The starting design is a nanobody of 114 residues, set against a zinc finger ZPR1-type domain-containing protein from Candidatus Marsarchaeota group 2, possibly a single domain of it. Target and binder are modelled together, so every structure and binding outcome here is a prediction, not a measurement.

Target sequence: MSSTYEALVLDEPCTRCNFPKIEMRRLVYMSPNEFEVLVFVCPNCGYHQSYIADLNSKKPVRYTIYINQQSDLNTLIYRSPQADIAIPELGLEVDHTGFTQAKITTVEGFLLEAKSQVDALFTKSEAEKFLAITEAALKGRLKFTFILDDESGASWVKARTGTNYEVEYQQNT

Starting nanobody sequence: QVQLVESGGGLVQVGGSLRLSCVVSGSVSSMLLIGWYRQAPGKRREMVADINKFGYKLYAGSVKGRFTISRDNAKKTSYLQMNNVKPEDTGVYYCRLLDGGDYWGQGTQVTVSS

In silico complex, binder last:
Amino acid sequence: MSSTYEALVLDEPCTRCNFPKIEMRRLVYMSPNEFEVLVFVCPNCGYHQSYIADLNSKKPVRYTIYINQQSDLNTLIYRSPQADIAIPELGLEVDHTGFTQAKITTVEGFLLEAKSQVDALFTKSEAEKFLAITEAALKGRLKFTFILDDESGASWVKARTGTNYEVEYQQNT
Amino acid sequence: QVQLVESGGGLVQVGGSLRLSCVVSGSVSSMLLIGWYRQAPGKRREMVADINKFGYKLYAGSVKGRFTISRDNAKKTSYLQMNNVKPEDTGVYYCRLLDGGDYWGQGTQVTVSS
């Protein structure tokens, strides 16, 4: 069985101990079917999770996650370098321009990063408006829709029981 | 010297589409934040859309779902795609760049007719 291996240190806190950087290990097996194994490991506490994905058919994909309650913010996202994200209720889009590495995060973690980026790199008026509405979203006072579009098909979502989401694949042309 | 030149404005019917372009020339390092503002007669200039160098975009609520901002860093250009235009979208559209300084274009007129 032939395979390839990558390891990346991610700027994501461990879900168990909050250590600020976790490691993602990616193994791609090519025979008899192409598939990948992703292993996320905390170097501080040893917590890990593994995921297996079939790589034989990579189609453009859209995930739509409905955030209706605060616990939905814990939905886990692997965001590939090709993924675009939109949250229409916040007036926010993030395209993959300038994004160079994969990232694993929760919806909550994504919102916290977006607050930091808007606070640092937008006008004060824009930042103040965005921070106010996003704080309401983080506290469960605003329902919203998290949309992830990925032409590479490498992104995925892992939601807990009770969180609603949809997956749509685009036809190859 | 940094200059911003808008183009693509004109007359468009309600429900129609128009694409605005802003070409940045001169010594510009990264186009940290580039975006579009508009001003209707007798009203204050308002933000329409902004995009930062990391791909974060913010839209005014009035254009959400209808307008799309993008940028092409190789061409030093920002685009505003205006779809499903409404009469209240009429105004002068200005490109704004924050990149070591605060720069504005001369504006391009957009007129939405019924």

Numbering runs sequentially along each chain, without an antibody scheme. The nanobody sits mainly on its CDR2, whose backbone hydrogen-bonds to target Gly91, Glu93 and Asp95, along a strand and the loop after it. Its side chains reach a largely hydrophobic patch around target Val118, Leu121 and Phe122, with CDR1 and framework residues alongside. Each round mutates the working design, the best so far, and is compared with it.

Round 1 combines Asn52→Arg and Tyr59→His in CDR2 with Arg96→Phe in CDR3. Asn52 rests on target Leu121 and Phe122, Tyr59 hydrogen-bonds to target Gly91 and Glu93, and Arg96 grazes target Thr123. What do the three do together?

Result: The variant is a far poorer predicted binder, with no reliable placement on the target. Arginine may fit badly against hydrophobic residues, but no single mutation can be blamed.

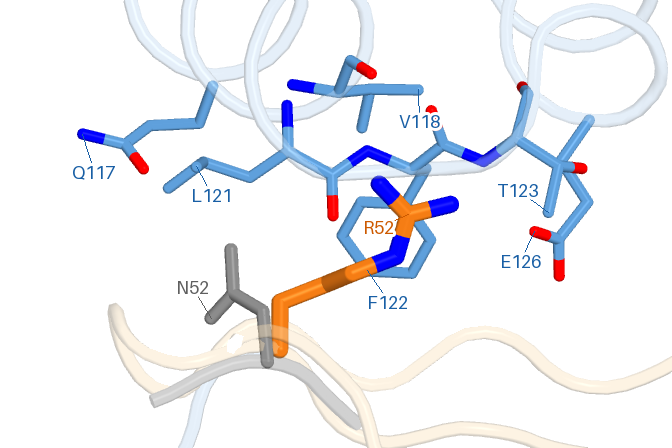
Overlay of Asn52→Arg near target Leu121, Phe122 and Glu126, with the old side chain gray, the new one orange and target residues blue. Only one of the repeated predictions is pictured each time, with dashes for its possible hydrogen bonds; the text counts only contacts that most of the models share.

Round 2 tries Leu58→Arg in CDR2, where leucine nestles among target Leu92, Val118, Phe122 and Phe130. How does arginine fare there?

Result: It makes a much poorer predicted binder, and the model finds no convincing complex. Burying a charge in this oily pocket probably costs too much.

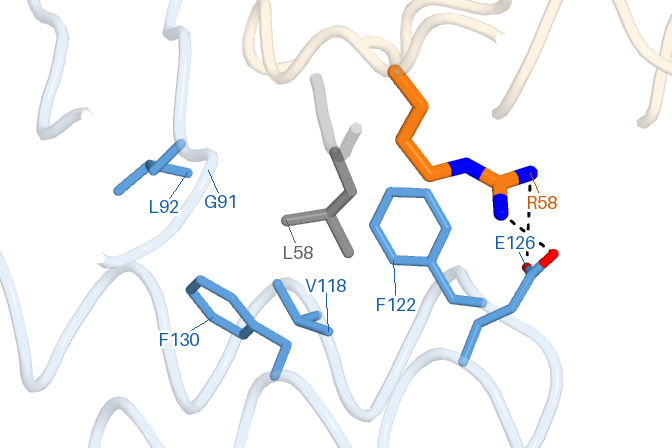
Leu58→Arg with target Leu92, Val118, Phe122 and Phe130.

Round 3 makes Val28→Thr in CDR1, at a residue with no lasting target contact. Does adding a hydroxyl matter?

Result: Predicted binding is about the same, and the working design stays. Threonine makes no lasting contact either, which likely explains the indifference.

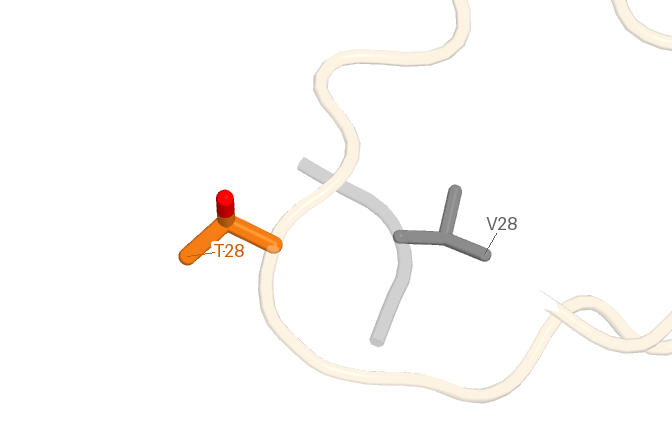
Val28→Thr, with no target residue near enough to draw.

Round 4 tests Leu58→Ile in the pocket of target Leu92, Val118, Phe122 and Phe130. What comes of exchanging leucine for its isomer?

Result: This is a far poorer predicted binder, without a dependable pose. Isoleucine is similarly hydrophobic but branches closer to the backbone, suggesting that the pocket selects for shape too.

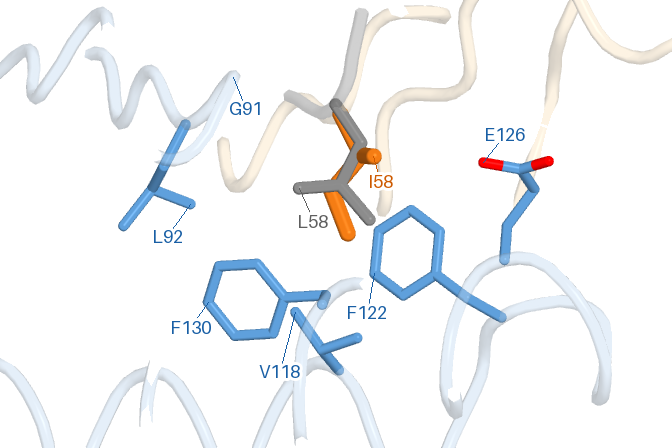
Leu58→Ile among target Leu92, Val118, Phe122 and Phe130.

Round 5 brings Phe54→Val to CDR2, where the ring leans on Leu121 of a target helix. What does a smaller side chain do?

Result: It yields a better predicted binder and becomes the working design. Valine only brushes target Asp95, Gly98, Gln117 and Leu121, and binder Lys57 loses its salt bridge to target Glu93. These contacts do not explain the gain, though an aliphatic side chain may fit more easily than the ring.

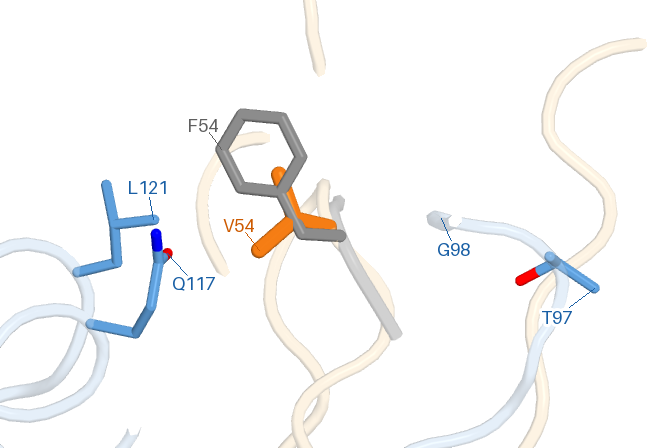
Phe54→Val beside target Thr97, Gly98, Gln117 and Leu121.

Round 6 makes Tyr56→His in CDR2. Tyrosine lies between the target's strand and helix, against Val94, Ala114, Gln117 and Phe122. How does a different ring do?

Result: The histidine variant is a much poorer predicted binder and cannot be placed with confidence. A smaller, more polar ring probably fills this groove less well.

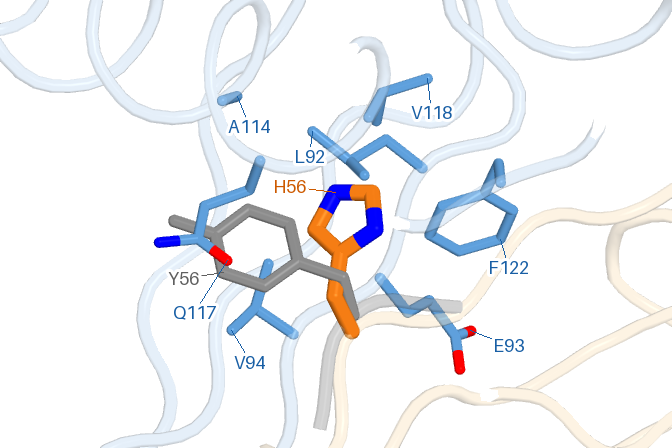
Overlay of Tyr56→His near target Val94, Ala114, Gln117 and Phe122.

Round 7 tries Tyr56→Ala, leaving a methyl group where the ring meets target Val94, Ala114, Gln117 and Phe122. What follows?

Result: A far poorer predicted binder emerges, with no trustworthy pose. Alanine is nonpolar, so the likely trouble is the space it leaves empty.

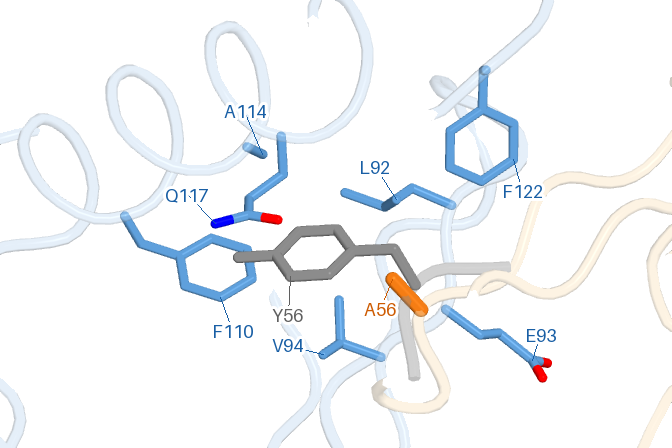
Overlay of Tyr56→Ala near target Val94, Ala114, Gln117 and Phe122.

Round 8 introduces Gly55→Arg in CDR2, where glycine shares a backbone hydrogen bond with target Asp95. What happens with a positive side chain beside that acid?

Result: The design is a much poorer predicted binder. Arginine lies against target Asp95 and Thr97 and hydrogen-bonds to Thr97, but forms no salt bridge, and the backbone bond disappears. The new contacts apparently fail to repay that loss.

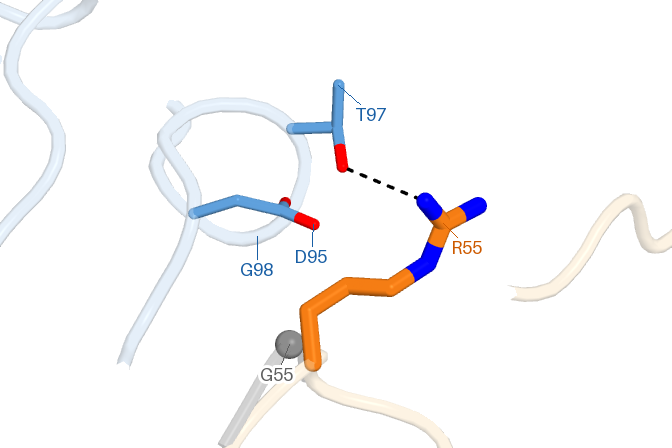
Gly55→Arg with target Asp95, Thr97 and Gly98.

Round 9 joins Asn52→Thr, Leu58→Ala and Tyr59→Phe. The original residues meet, respectively, target Leu121 and Phe122, the pocket around Val118, and strand residues Gly91 and Glu93. How does this CDR2 perform?

Result: It gives a poorer predicted binder that docks differently. Thr52 rests on target Leu10, Ala58 skims target Leu8, and Phe59 has no stable contact. Emptying the pocket could explain the move, but the mutations are not tested separately.

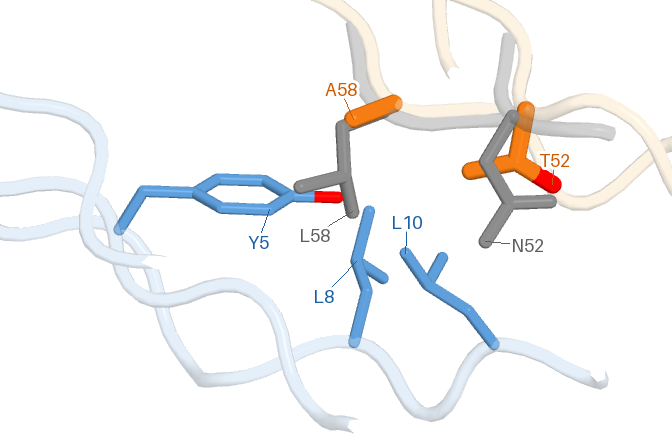
Overlay of Leu58→Ala and Asn52→Thr with target Tyr5, Leu8 and Leu10.

Round 10 tests Gly55→Met, at the glycine whose backbone bonds to target Asp95. What does a long, uncharged side chain do here?

Result: Methionine makes a better predicted binder and joins Val54 in the working design. It keeps the backbone bond and settles against target Asp95 and Gly98, while binder Lys57 stops packing against Asp95. Comparison with arginine suggests that added bulk helps when the backbone pairing survives.

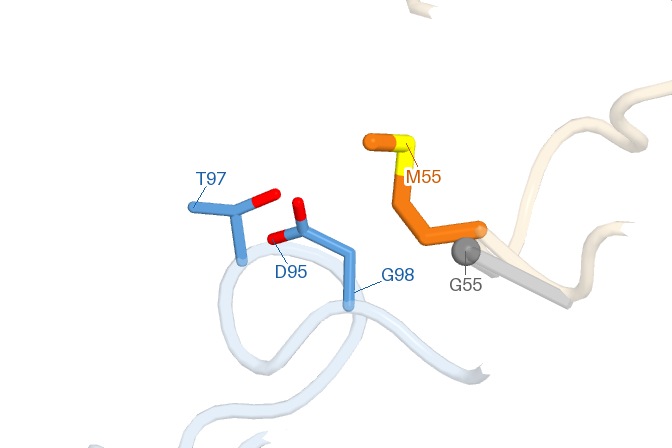
Gly55→Met with target Asp95, Thr97 and Gly98.

Round 11 combines Leu33→Tyr in CDR1 with Leu58→Val and Tyr59→Ala. Leu33 touches target Phe122, Leu58 fills the neighboring pocket, and Tyr59 lies along target Gly91 and Glu93. What is the effect of redistributing their bulk?

Result: The combination is a far poorer predicted binder and has no well-defined pose. Valine shares isoleucine's early branch, making position 58 a suspect, though the other mutations may contribute.

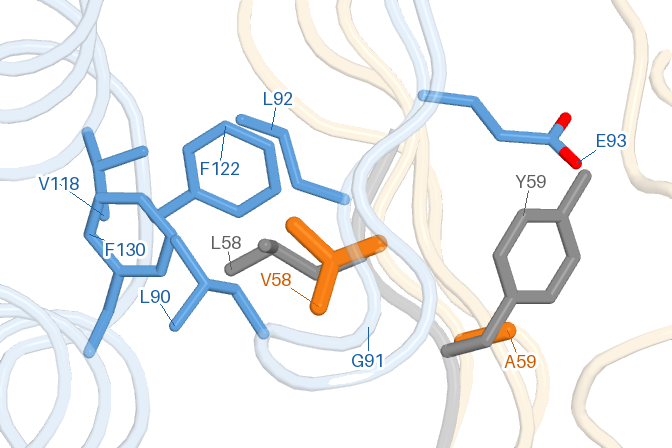
Overlay of Leu58→Val and Tyr59→Ala near target Gly91, Leu92, Glu93, Val118 and Phe122.

Round 12 makes Asp50→Tyr in CDR2. Aspartate touches target Phe122 and Glu126, placing two negative charges close together. How does a neutral ring compare?

Result: Tyrosine produces a much poorer predicted binder, with no credible docking. Any relief from repulsion may be outweighed by crowding from the larger side chain.

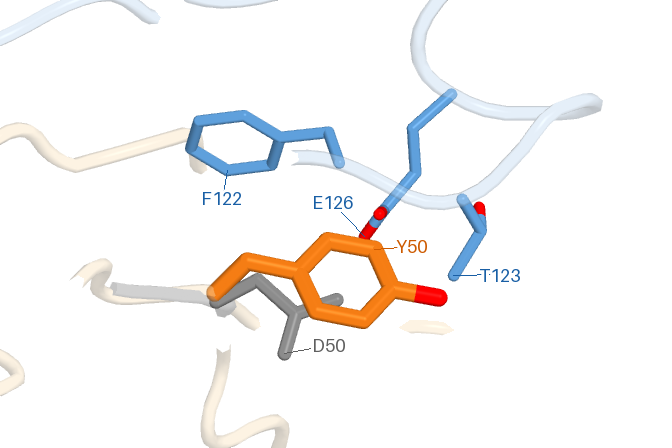
Overlay of Asp50→Tyr near target Phe122, Thr123 and Glu126.

Round 13 tries Leu33→Ile, at the CDR1 residue resting on target Phe122. Does the position of the branch matter here?

Result: The isomer is a far poorer predicted binder. Ile33 touches both target Leu121 and Phe122, but binder Met47 loses target Glu126 and binder Leu58 loses target Leu92. The new shape seems to nudge the rest of the interface out of place.

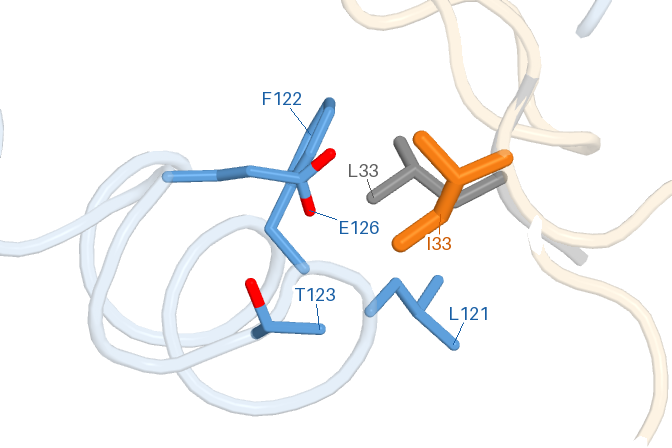
Leu33→Ile beside target Leu121, Phe122, Thr123 and Glu126.

Round 14 brings together Leu33→Arg, Tyr56→Glu and Tyr59→Thr. Leu33 and Tyr56 both contact target Phe122, Tyr56 also spans the groove, and Tyr59 bonds to the target strand. How does this more polar surface fare?

Result: It makes a much poorer predicted binder, in another pose. Arg33 forms a salt bridge with target Glu36 but sits against like-charged target Arg26. Glu56 hydrogen-bonds to target Tyr78 yet lies near Glu36, and Thr59 grazes target Leu8 and Leu10. Together, the new residues probably suit the original hydrophobic patch badly.

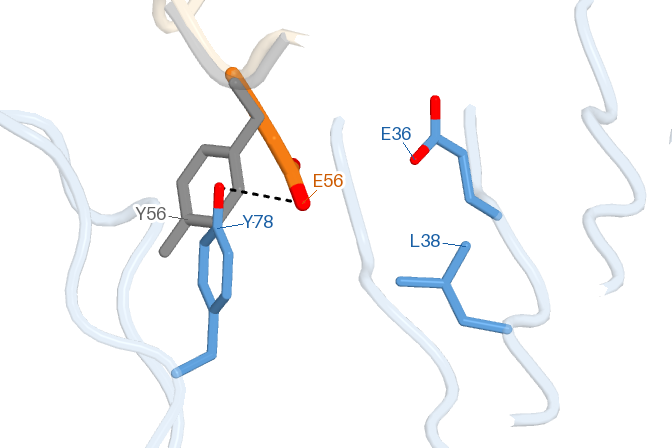
Overlay of Tyr56→Glu with target Glu36, Leu38 and Tyr78.

Round 15 tests Tyr56→Lys in the groove of target Val94, Ala114, Gln117 and Phe122. What does a flexible, charged chain do in place of the ring?

Result: Lysine gives a far poorer predicted binder whose placement is uncertain. Like histidine and alanine, it lacks tyrosine's broad surface, which this groove appears to need.

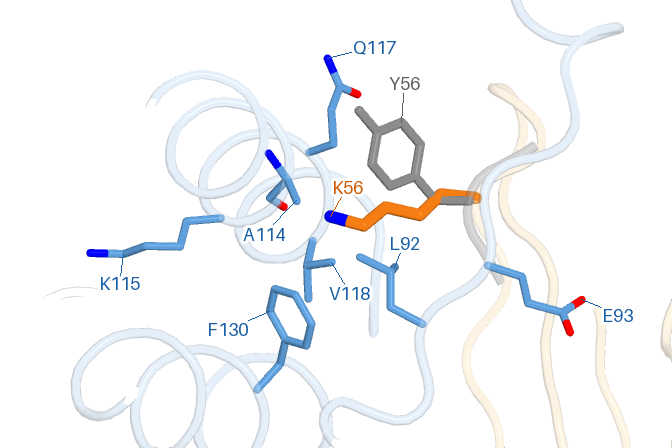
Overlay of Tyr56→Lys near target Leu92, Glu93, Ala114, Gln117 and Val118.

Round 16 combines Leu32→Asn in CDR1 with Val54→Leu and Tyr59→Phe. In the working design, Leu32 grazes target Leu121, Val54 now rests against it, and Tyr59 hydrogen-bonds to target Gly91 and Glu93. Where does this set lead?

Result: The variant is a better predicted binder, and all three mutations enter the working design. Asn32 makes no lasting contact, and Leu54 lies against Leu121. Phe59 loses the hydrogen bond to Glu93 but still packs on it and keeps the backbone bond to Gly91. The hydroxyl thus seems dispensable, although the contacts do not reveal which mutation brings the gain.

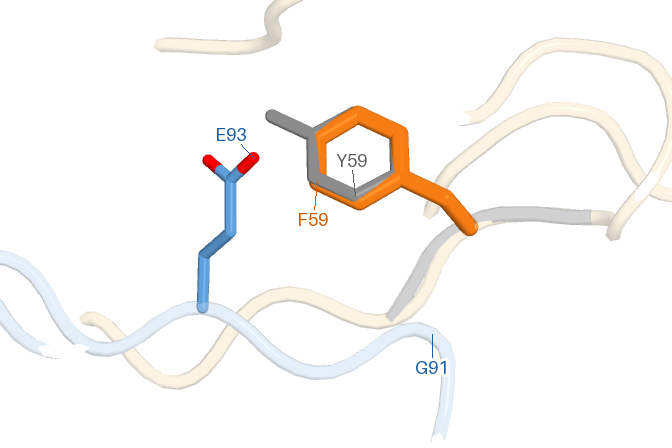
Tyr59→Phe beside target Gly91 and Glu93.

Round 17 makes Leu58→Lys among target Leu92, Val118, Phe122 and Phe130. How does the pocket respond to a hydrocarbon chain tipped with an amine?

Result: This is a much poorer predicted binder, lacking a reliable pose. As with arginine, the charge probably clashes with its nonpolar surroundings, and leucine's shape is lost as well.

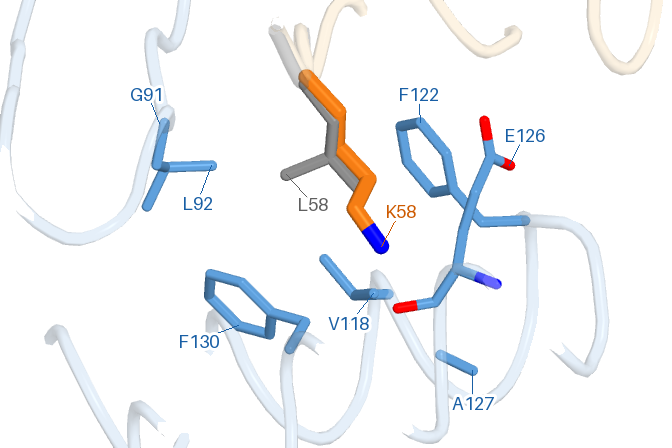
Overlay of Leu58→Lys near target Leu92, Val118, Phe122 and Phe130.

Round 18 tries Asn52→Ile, where asparagine lies against target Leu121 and Phe122. What does a hydrophobic residue do beside these neighbors?

Result: Isoleucine makes a far poorer predicted binder. The nanobody shifts, putting Ile52 against target Leu10, Met24 and Phe40. Asparagine may fit the original site or support the CDR2 loop in a way isoleucine cannot.

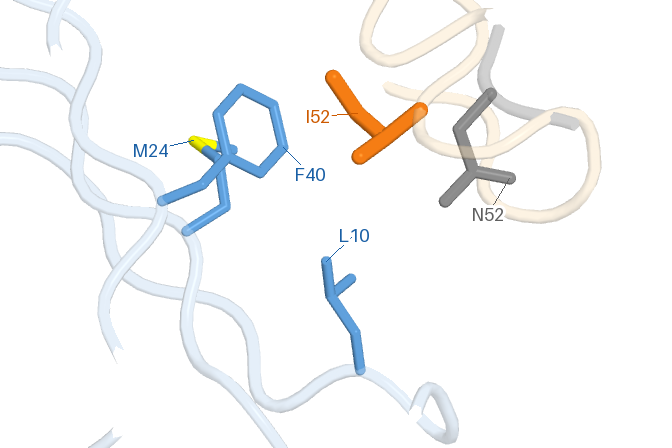
Overlay of Asn52→Ile with target Leu10, Met24 and Phe40.

The best design overall comes from round 16 and differs from the start by Leu32→Asn, Phe54→Leu, Gly55→Met and Tyr59→Phe. It is a far better predicted binder than the starting nanobody, with a confidently modelled interface.

Final nanobody sequence: QVQLVESGGGLVQVGGSLRLSCVVSGSVSSMNLIGWYRQAPGKRREMVADINKLMYKLFAGSVKGRFTISRDNAKKTSYLQMNNVKPEDTGVYYCRLLDGGDYWGQGTQVTVSS

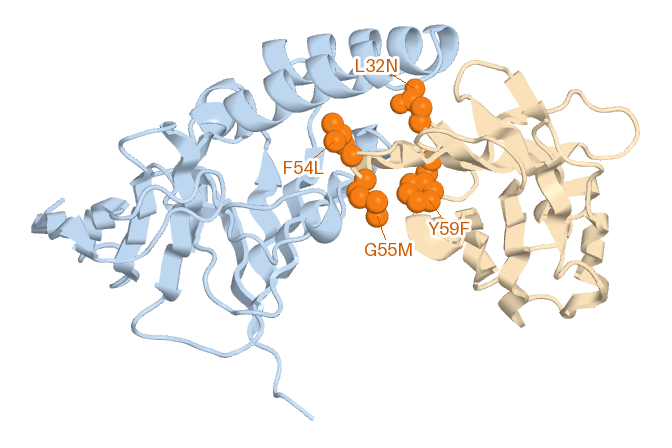
The whole final complex, with the target pale blue, the binder pale orange and side chains that differ from the start as orange spheres.

For this target, the predictions favor a CDR2 whose backbone at positions 55, 57 and 59 pairs with target Asp95, Glu93 and Gly91. They favor leucine at binder position 58 in the hydrophobic pocket, tyrosine at 56 in the groove, and Leu33, Asp50 and Asn52 around target Phe122. Gains come at the edges, with an aliphatic residue at 54 beside target Leu121 and methionine at 55, while phenylalanine is acceptable at 59. The predictions argue against charge at 56 or 58, a smaller residue at 56, arginine at 55, a bulky ring at 50, and isoleucine at 33, 52 or 58. Around this patch, shape appears to matter as much as hydrophobicity.